# Nanobody design against a Roseovarius Hpt domain-containing protein

Target, an Hpt domain-containing protein from Roseovarius: MLGEHHSEKMPESMRRGIETLRVKFVDEMDSRILSIEAAVADIRNYETCTEAASAIAIAAHNLAGLAPSLGFEEIGTVAAETEQLWEKVRENALLRQCSESERQPALAKVEALLDLLEKTLEEEPFALCAS

Starting nanobody, numbered sequentially along the chain: QVQLVQSGGGLVQAGGSLRLSCAASVRVHIRYDVGWYRQAPGKQRELVADIPRDGSTNYADSGKGRFTISRDNAKNTVYLQMNRLKPEDTAVYYCHASSQRISHPSAWGQGTQVTVSS

Predicted complex (target, then binder):
Amino acid sequence: MLGEHHSEKMPESMRRGIETLRVKFVDEMDSRILSIEAAVADIRNYETCTEAASAIAIAAHNLAGLAPSLGFEEIGTVAAETEQLWEKVRENALLRQCSESERQPALAKVEALLDLLEKTLEEEPFALCAS
Amino acid sequence: QVQLVQSGGGLVQAGGSLRLSCAASVRVHIRYDVGWYRQAPGKQRELVADIPRDGSTNYADSGKGRFTISRDNAKNTVYLQMNRLKPEDTAVYYCHASSQRISHPSAWGQGTQVTVSS
């Protein structure tokens, strides 16, 4: 559970706006987890994995851009690392190179990202209302 | 490792109802698709109903219209409501939690006997 920093006061309307975006971010978490998992499964089922690697990199990019501003700093960090690794996997797939040495750390990082997303969903009160 | 503890089975007359419960050790709706299976003597285990993480529900033809799967996320429990039971519903019922993630290995509940007398 992330606490708020007390270094600056924020206008009430902006604080409500950020909290609204945080709730929406968490409400969409099931969908994000499912789409990332589907892309990971597609990596194993295709001879060239460009589309699946691109899907993972795009999802990670969006999380890296959004999560820190909503107070989810660790998600942002791990998502940025995930994006970098999966962009490299995508580039190698475009060149018809299959590198287990690149794919294994990329898979480990996206699994860590999924763990963080699952933990965040478990800890937020609104997750219980989504299904 | 997720652990699943079942309850709610027993003996019932044809036409009666039972509700099976499957209580999980973790918040199952976050990590697992859950299904109910049954196995009658001499038969293969077969899917009865499932409730994936997205909350949709699917039913095998044998129980469609009579059985309802549901989930209480606050209690980490999945239910199978069985109405208008028939003798051919007699079986051991198992709940099963599964995931595509390697860190979330699948698990079976211990099984519960449902016996429907004529």
């Amino acid at each position: 559970m992330l606490g708020e920093h007390h270094s600056e006061k924020m206008p009430e309307s902006m604080r409500r706006g950020i909290e609204t975006l945080r709730v929406k971010f968490v409400d969409e978490m099931d969908s994000r987890i499912l789409s990332i998992e589907a892309a990971v499964a597609d990596i194993r089922n295709y001879e060239t994995c460009t589309e699946a690697a691109s899907a993972i990199a795009i999802a990670a990019h969006n999380l890296a851009g959004l999560a820190p501003s909503l107070g989810f700093e660790e998600i942002g960090t791990v998502a940025a690392e995930t994006e970098q690794l999966w962009e490299k996997v995508r580039e190698n797939a475009l060149l018809r190179q299959c590198s287990e040495s690149e794919r294994q750390p990329a898979l480990a990082k996206v699994e860590a990202l999924l763990d963080l997303l699952e933990k965040t969903l478990e800890e937020e009160p609104f997750a219980l209302c989504a299904s | 490792q997720v652990q699943l503890v079942q309850s709610g089975g027993g003996l019932v007359q044809a036409g009666g109802s039972l509700r099976l419960s499957c209580a999980a050790s973790v918040r199952v709706h976050i990590r697992y698709d859950v299904g109910w299976y049954r196995q009658a003597p001499g038969k293969q285990r077969e899917l009865v109903a499932d409730i994936p993480r997205d909350g949709s529900t699917n039913y095998a033809d044998s129980g469609k219209g009579r059985f309802t799967i549901s989930r209480d996320n606050a209690k980490n429990t999945v239910y199978l409501q069985m109405n208008r039971l028939k003798p051919e519903d007699t079986a051991v019922y198992y709940c099963h939690a599964s995931s595509q993630r390697i860190s979330h290995p699948s698990a079976w509940g211990q099984g519960t006997q449902v016996t429907v007398s004529s």

Every structure and effect described here is a computed prediction, and none rests on a binding measurement.

## CDR1 and its neighbouring loops

The first variant is R31N. In the binder's CDR1, Arg31 forms salt bridges with the target's Glu118 and Glu122. Computed binding goes down sharply, and no reliable binding pose emerges. Asparagine is short and uncharged, so it probably cannot replace arginine between these carboxylates. The starting design remains the parent sequence, the best so far, on which the next variant is built.

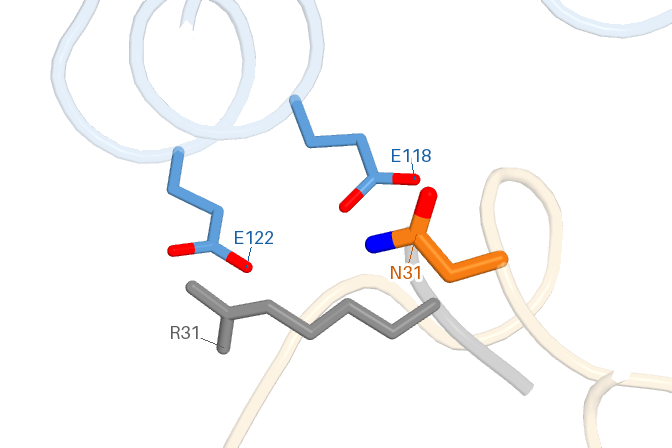
R31N beside Glu118 and Glu122, with the old side chain gray, the new one orange and target residues blue. These views use one predicted model apiece and draw its polar contacts as dashes; the text counts only contacts that most of the models share.

S56R changes a CDR2 serine that has no lasting contact with the target. This swap is predicted to boost binding greatly and joins the parent sequence. Arg56 makes no lasting contact either, but the binder's Asp54 now rests against target Leu34, and its Gln100 against target Ala41. Extra positive charge may suit this acidic surface, though the contacts offer no direct explanation.

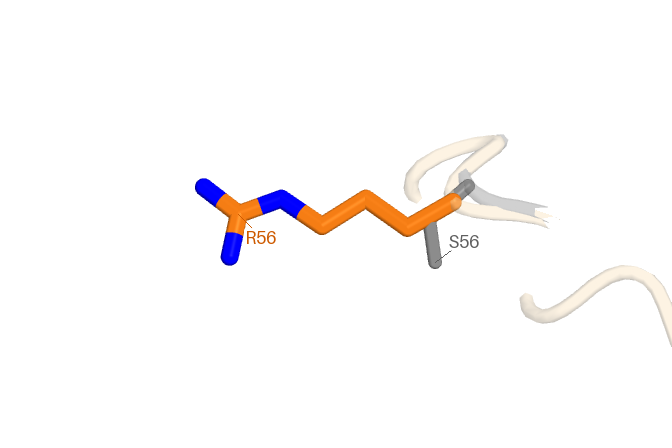
S56R, with the old binder laid onto the new pose and no target residue near enough to draw.

The next variant combines I30Y and H104N. Ile30 in CDR1 lies against the target's Glu118, Leu121 and Glu122, while His104 in CDR3 touches Glu118 and hydrogen-bonds to it. The pair is predicted to be severely deleterious and is dropped. The complex can no longer be modelled with confidence. Tyrosine may be too bulky, or asparagine too short to reach Glu118, but their effects cannot be separated.

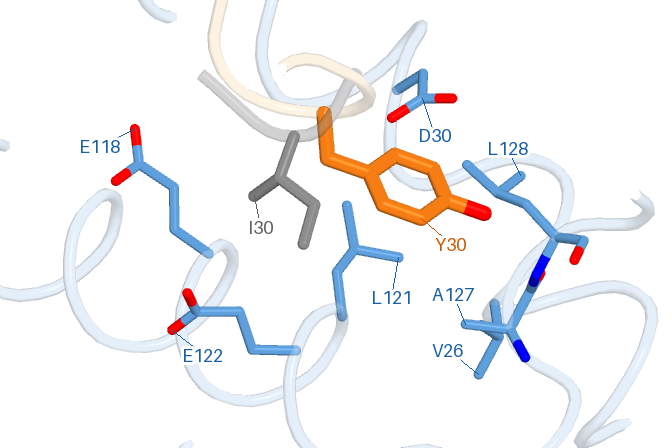
I30Y laid onto the earlier pose, near target Val26, Asp30, Glu118, Leu121, Glu122, Ala127 and Leu128.

## Around target Leu34 and Glu37

R53H replaces a CDR2 arginine that lies along the target's Asp30 and Leu34 and forms a salt bridge with Glu37. It is predicted to diminish binding greatly, leaving no dependable pose, so Arg53 stays. Histidine is shorter and mostly neutral, and probably cannot keep the ion pair.

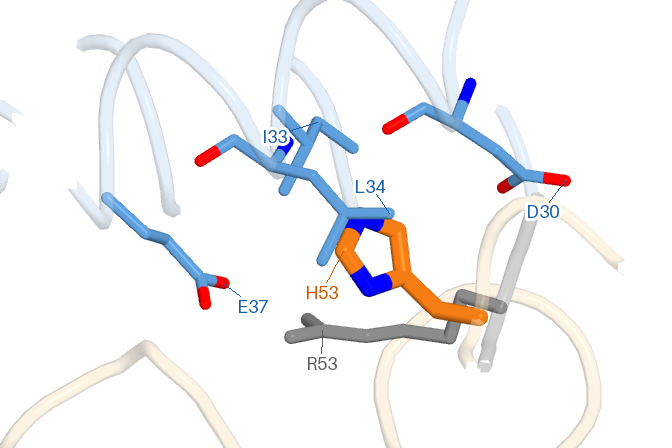
R53H laid onto the earlier pose, with target Asp30, Ile33, Leu34 and Glu37.

D54T and I102Y come together. Asp54 in CDR2 rests on target Leu34, and Ile102 in CDR3 only grazes target Arg44. Computed binding goes down steeply, and neither swap is kept. The binder's placement becomes uncertain. A branched threonine could disturb CDR2, or a large ring could crowd the region near Arg44, but this variant does not tell which is responsible, if either.

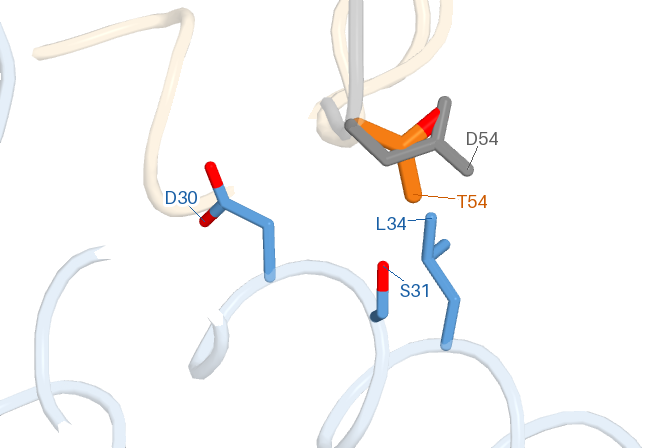
D54T laid onto the earlier pose, beside target Asp30, Ser31 and Leu34.

D33E lengthens the binder's Asp33, a CDR1 residue that just brushes target Leu34. The swap is predicted to be highly damaging and is discarded. No convincing pose is found. Since the charge is unchanged, the added length is the likelier problem, although so faint a contact says little about why.

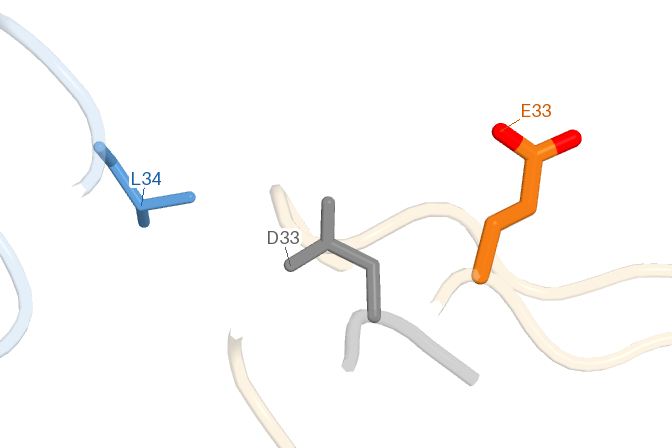
D33E next to target Leu34.

## Contacts with target Glu118, Arg44 and Leu34

R31N is tried again, now in a parent sequence carrying Arg56. Arg31 still pairs with the target's Glu118 and Glu122. Once more the swap is predicted to diminish binding greatly, with no trustworthy pose, and Arg31 is retained. An added positive charge elsewhere apparently cannot stand in for these salt bridges.

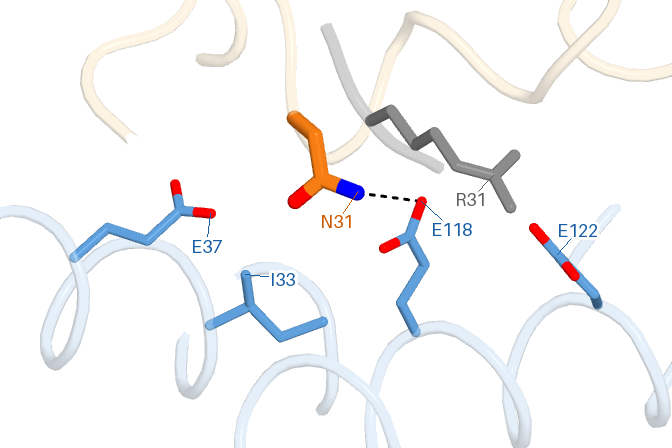
R31N with target Ile33, Glu37, Glu118 and Glu122.

I102V shortens the CDR3 isoleucine that grazes target Arg44. It is predicted to be neutral, and the parent sequence keeps Ile102. Val102 sits against Arg44, which suggests that either branched aliphatic side chain fits this edge of the site.

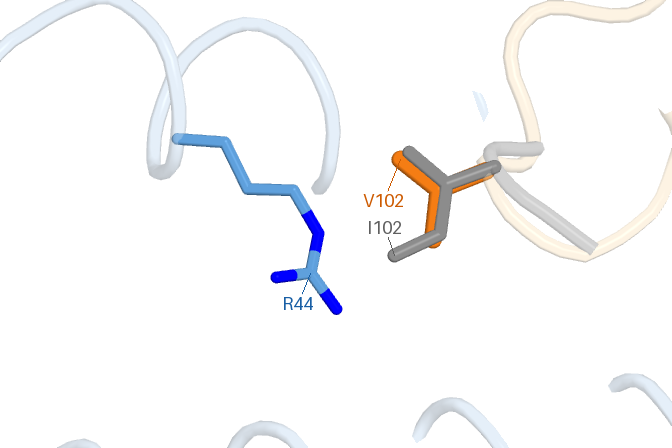
I102V beside target Arg44.

D33Y puts an aromatic ring in place of the binder's Asp33, with its faint contact to target Leu34. Computed binding goes down by a large margin, and the swap is set aside. There is no reliable pose to inspect. Glutamate and tyrosine differ in charge but are both larger than aspartate, so this position may have little spare room.

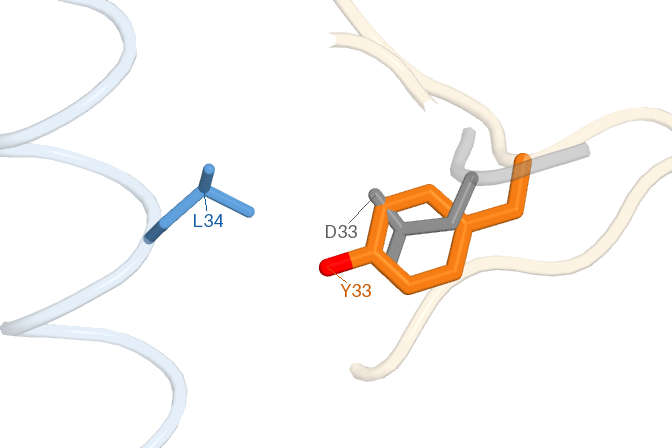
D33Y next to target Leu34.

## The target helix from Ser31 to Ala41

S99R changes a small CDR3 residue that lightly touches target Glu37. It is predicted to be strongly deleterious, so Ser99 remains. The model settles on no clear binding mode. Arginine might seem a natural partner for glutamate, but there may be no space for it here, with the binder's Arg53 and Arg101 already engaging Glu37.

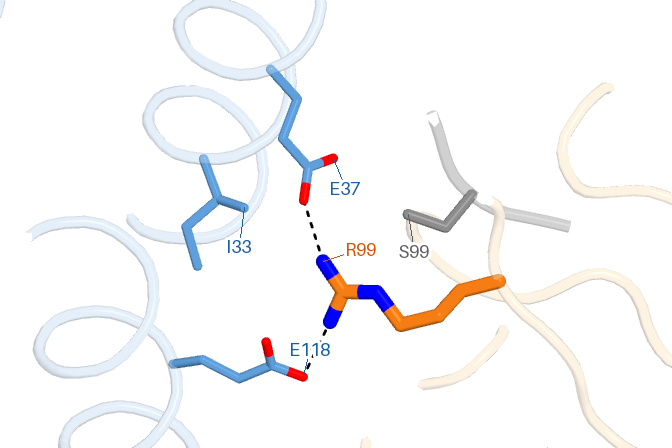
S99R with target Ile33, Glu37 and Glu118.

Q100L alters the next CDR3 position, where glutamine rests on target Ala41. This swap is predicted to be beneficial and enters the parent sequence. Leu100 lies against the target's Glu37, Ala38 and Ala41, and the binder's Arg31 gains close contact with target Glu118. Alanines leave a shallow, nonpolar patch on a helix, which leucine probably covers better than a polar amide does.

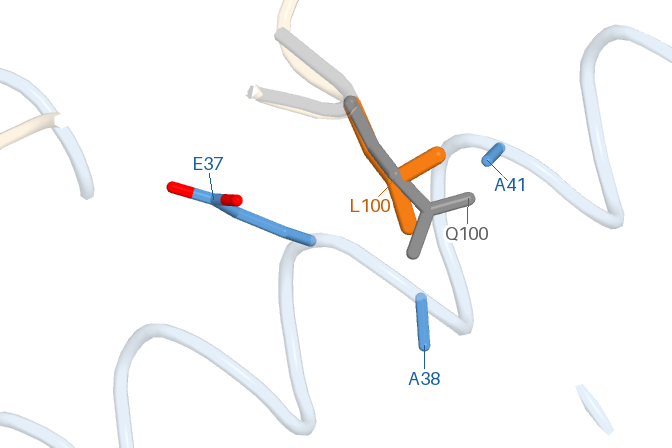
Q100L against target Glu37, Ala38 and Ala41.

The following variant pairs V28I with D54L. Val28 in CDR1 has no persistent target contact, and Asp54 in CDR2 leans on target Leu34. Computed binding goes up, and both swaps are carried forward. Ile28 remains out of contact, while Leu54 touches the target's Ser31 as well as Leu34. Elsewhere, the binder's Arg27 loses its hydrogen bond to the backbone of target Glu122, Arg31 loses its recent packing against Glu118, and Arg53 no longer touches target Asp30. Trading a carboxylate for a hydrophobic group beside Leu34 is a plausible source of the gain, but neither swap is tested alone.

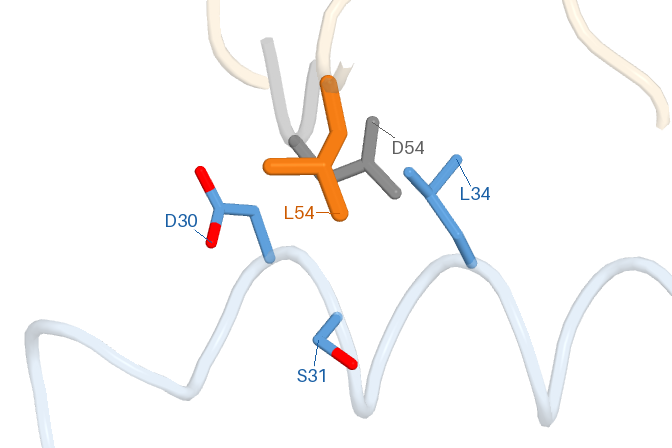
D54L beside target Asp30, Ser31 and Leu34.

## The acidic patch from target Glu111 to Glu122

R101V replaces a CDR3 arginine that forms salt bridges with the target's Glu111, Asp115 and Glu118. Arg101 also hydrogen-bonds to the Glu111 backbone and lies against Glu37 and Leu114. The swap is predicted to be severely damaging and is not adopted. No credible pose remains, probably because valine has neither the reach nor the charge for this cluster.

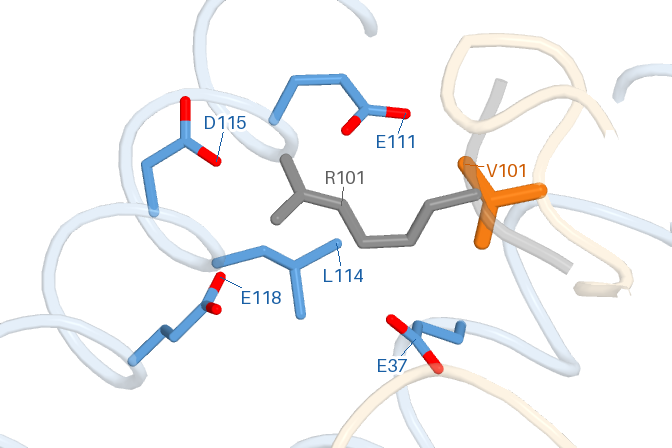
R101V among target Glu37, Glu111, Leu114, Asp115 and Glu118.

R101K offers the same acidic cluster a lysine in place of Arg101. It too is predicted to diminish binding greatly, with the pose again unresolved, and arginine stays. Positive charge alone appears insufficient. Arginine's broad, flat guanidinium group can donate hydrogen bonds in several directions, in a geometry that lysine's amino group is unlikely to reproduce.

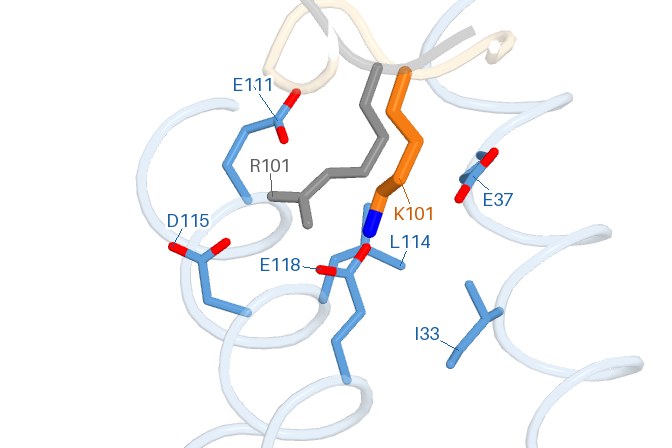
R101K laid onto the earlier pose, with target Ile33, Glu37, Glu111, Leu114, Asp115 and Glu118.

Another variant joins R31N with S103K. Arg31 bridges the target's Glu118 and Glu122, while Ser103 in CDR3 only skims target Glu111. Together they are predicted to be deleterious, and the parent sequence stands. This time a pose persists: Asn31 merely brushes Glu118, Lys103 lies against target Asp115 and forms a salt bridge with it, and Arg101 gains packing against Glu118. The loss is milder than with R31N alone, so the new ion pair may partly compensate. However, the parent sequence has also changed since those variants, and Lys103 cannot be given the credit.

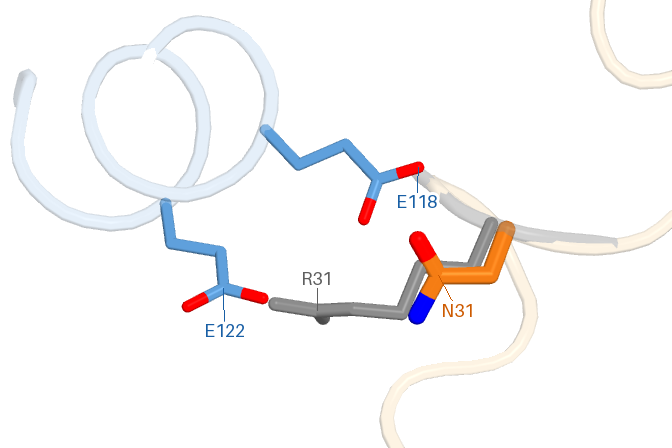
R31N beside target Glu118 and Glu122.

## The whole interface

The best design overall carries V28I, D54L, S56R and Q100L. It is predicted to bind far better than the starting nanobody, with a confidently modelled interface.

Final sequence: QVQLVQSGGGLVQAGGSLRLSCAASVRIHIRYDVGWYRQAPGKQRELVADIPRLGRTNYADSGKGRFTISRDNAKNTVYLQMNRLKPEDTAVYYCHASSLRISHPSAWGQGTQVTVSS

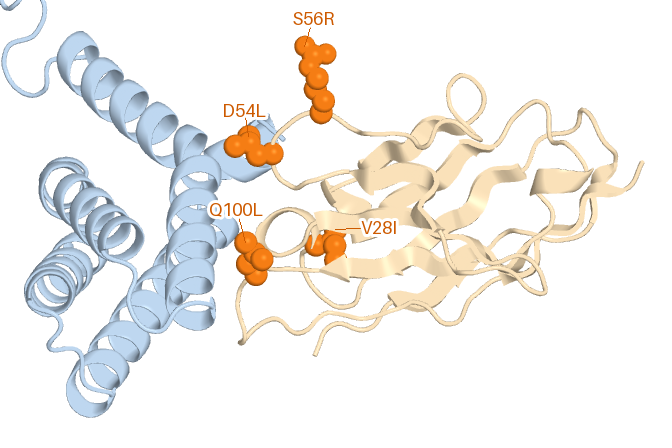
The final complex, with the target pale blue, the binder pale orange and side chains that differ from the start as orange spheres.

Against this target, the predictions favor arginines that reach its helical carboxylates: binder Arg101 for Glu111, Asp115 and Glu118, Arg31 for Glu118 and Glu122, and Arg53 for Glu37. They also favor arginine at binder position 56, although it has no lasting contact. Ile30 against target Leu121 and His104 against target Glu118 look worth keeping, but are only ever changed together.

Around these charges, the predictions favor medium-sized aliphatic side chains. Binder Leu100 covers target Ala38 and Ala41, and either isoleucine or valine at 102 suits target Arg44. Leu54 fits against target Ser31 and Leu34, though its predicted benefit cannot be separated from that of Ile28.

The predictions argue against shortening or neutralizing the arginines at binder positions 31, 53 and 101, and even against lysine at 101. They also disfavor larger residues in place of the binder's Asp33, and arginine in place of Ser99. Even on this acidic surface, positive charge appears to help only where the side chain fits.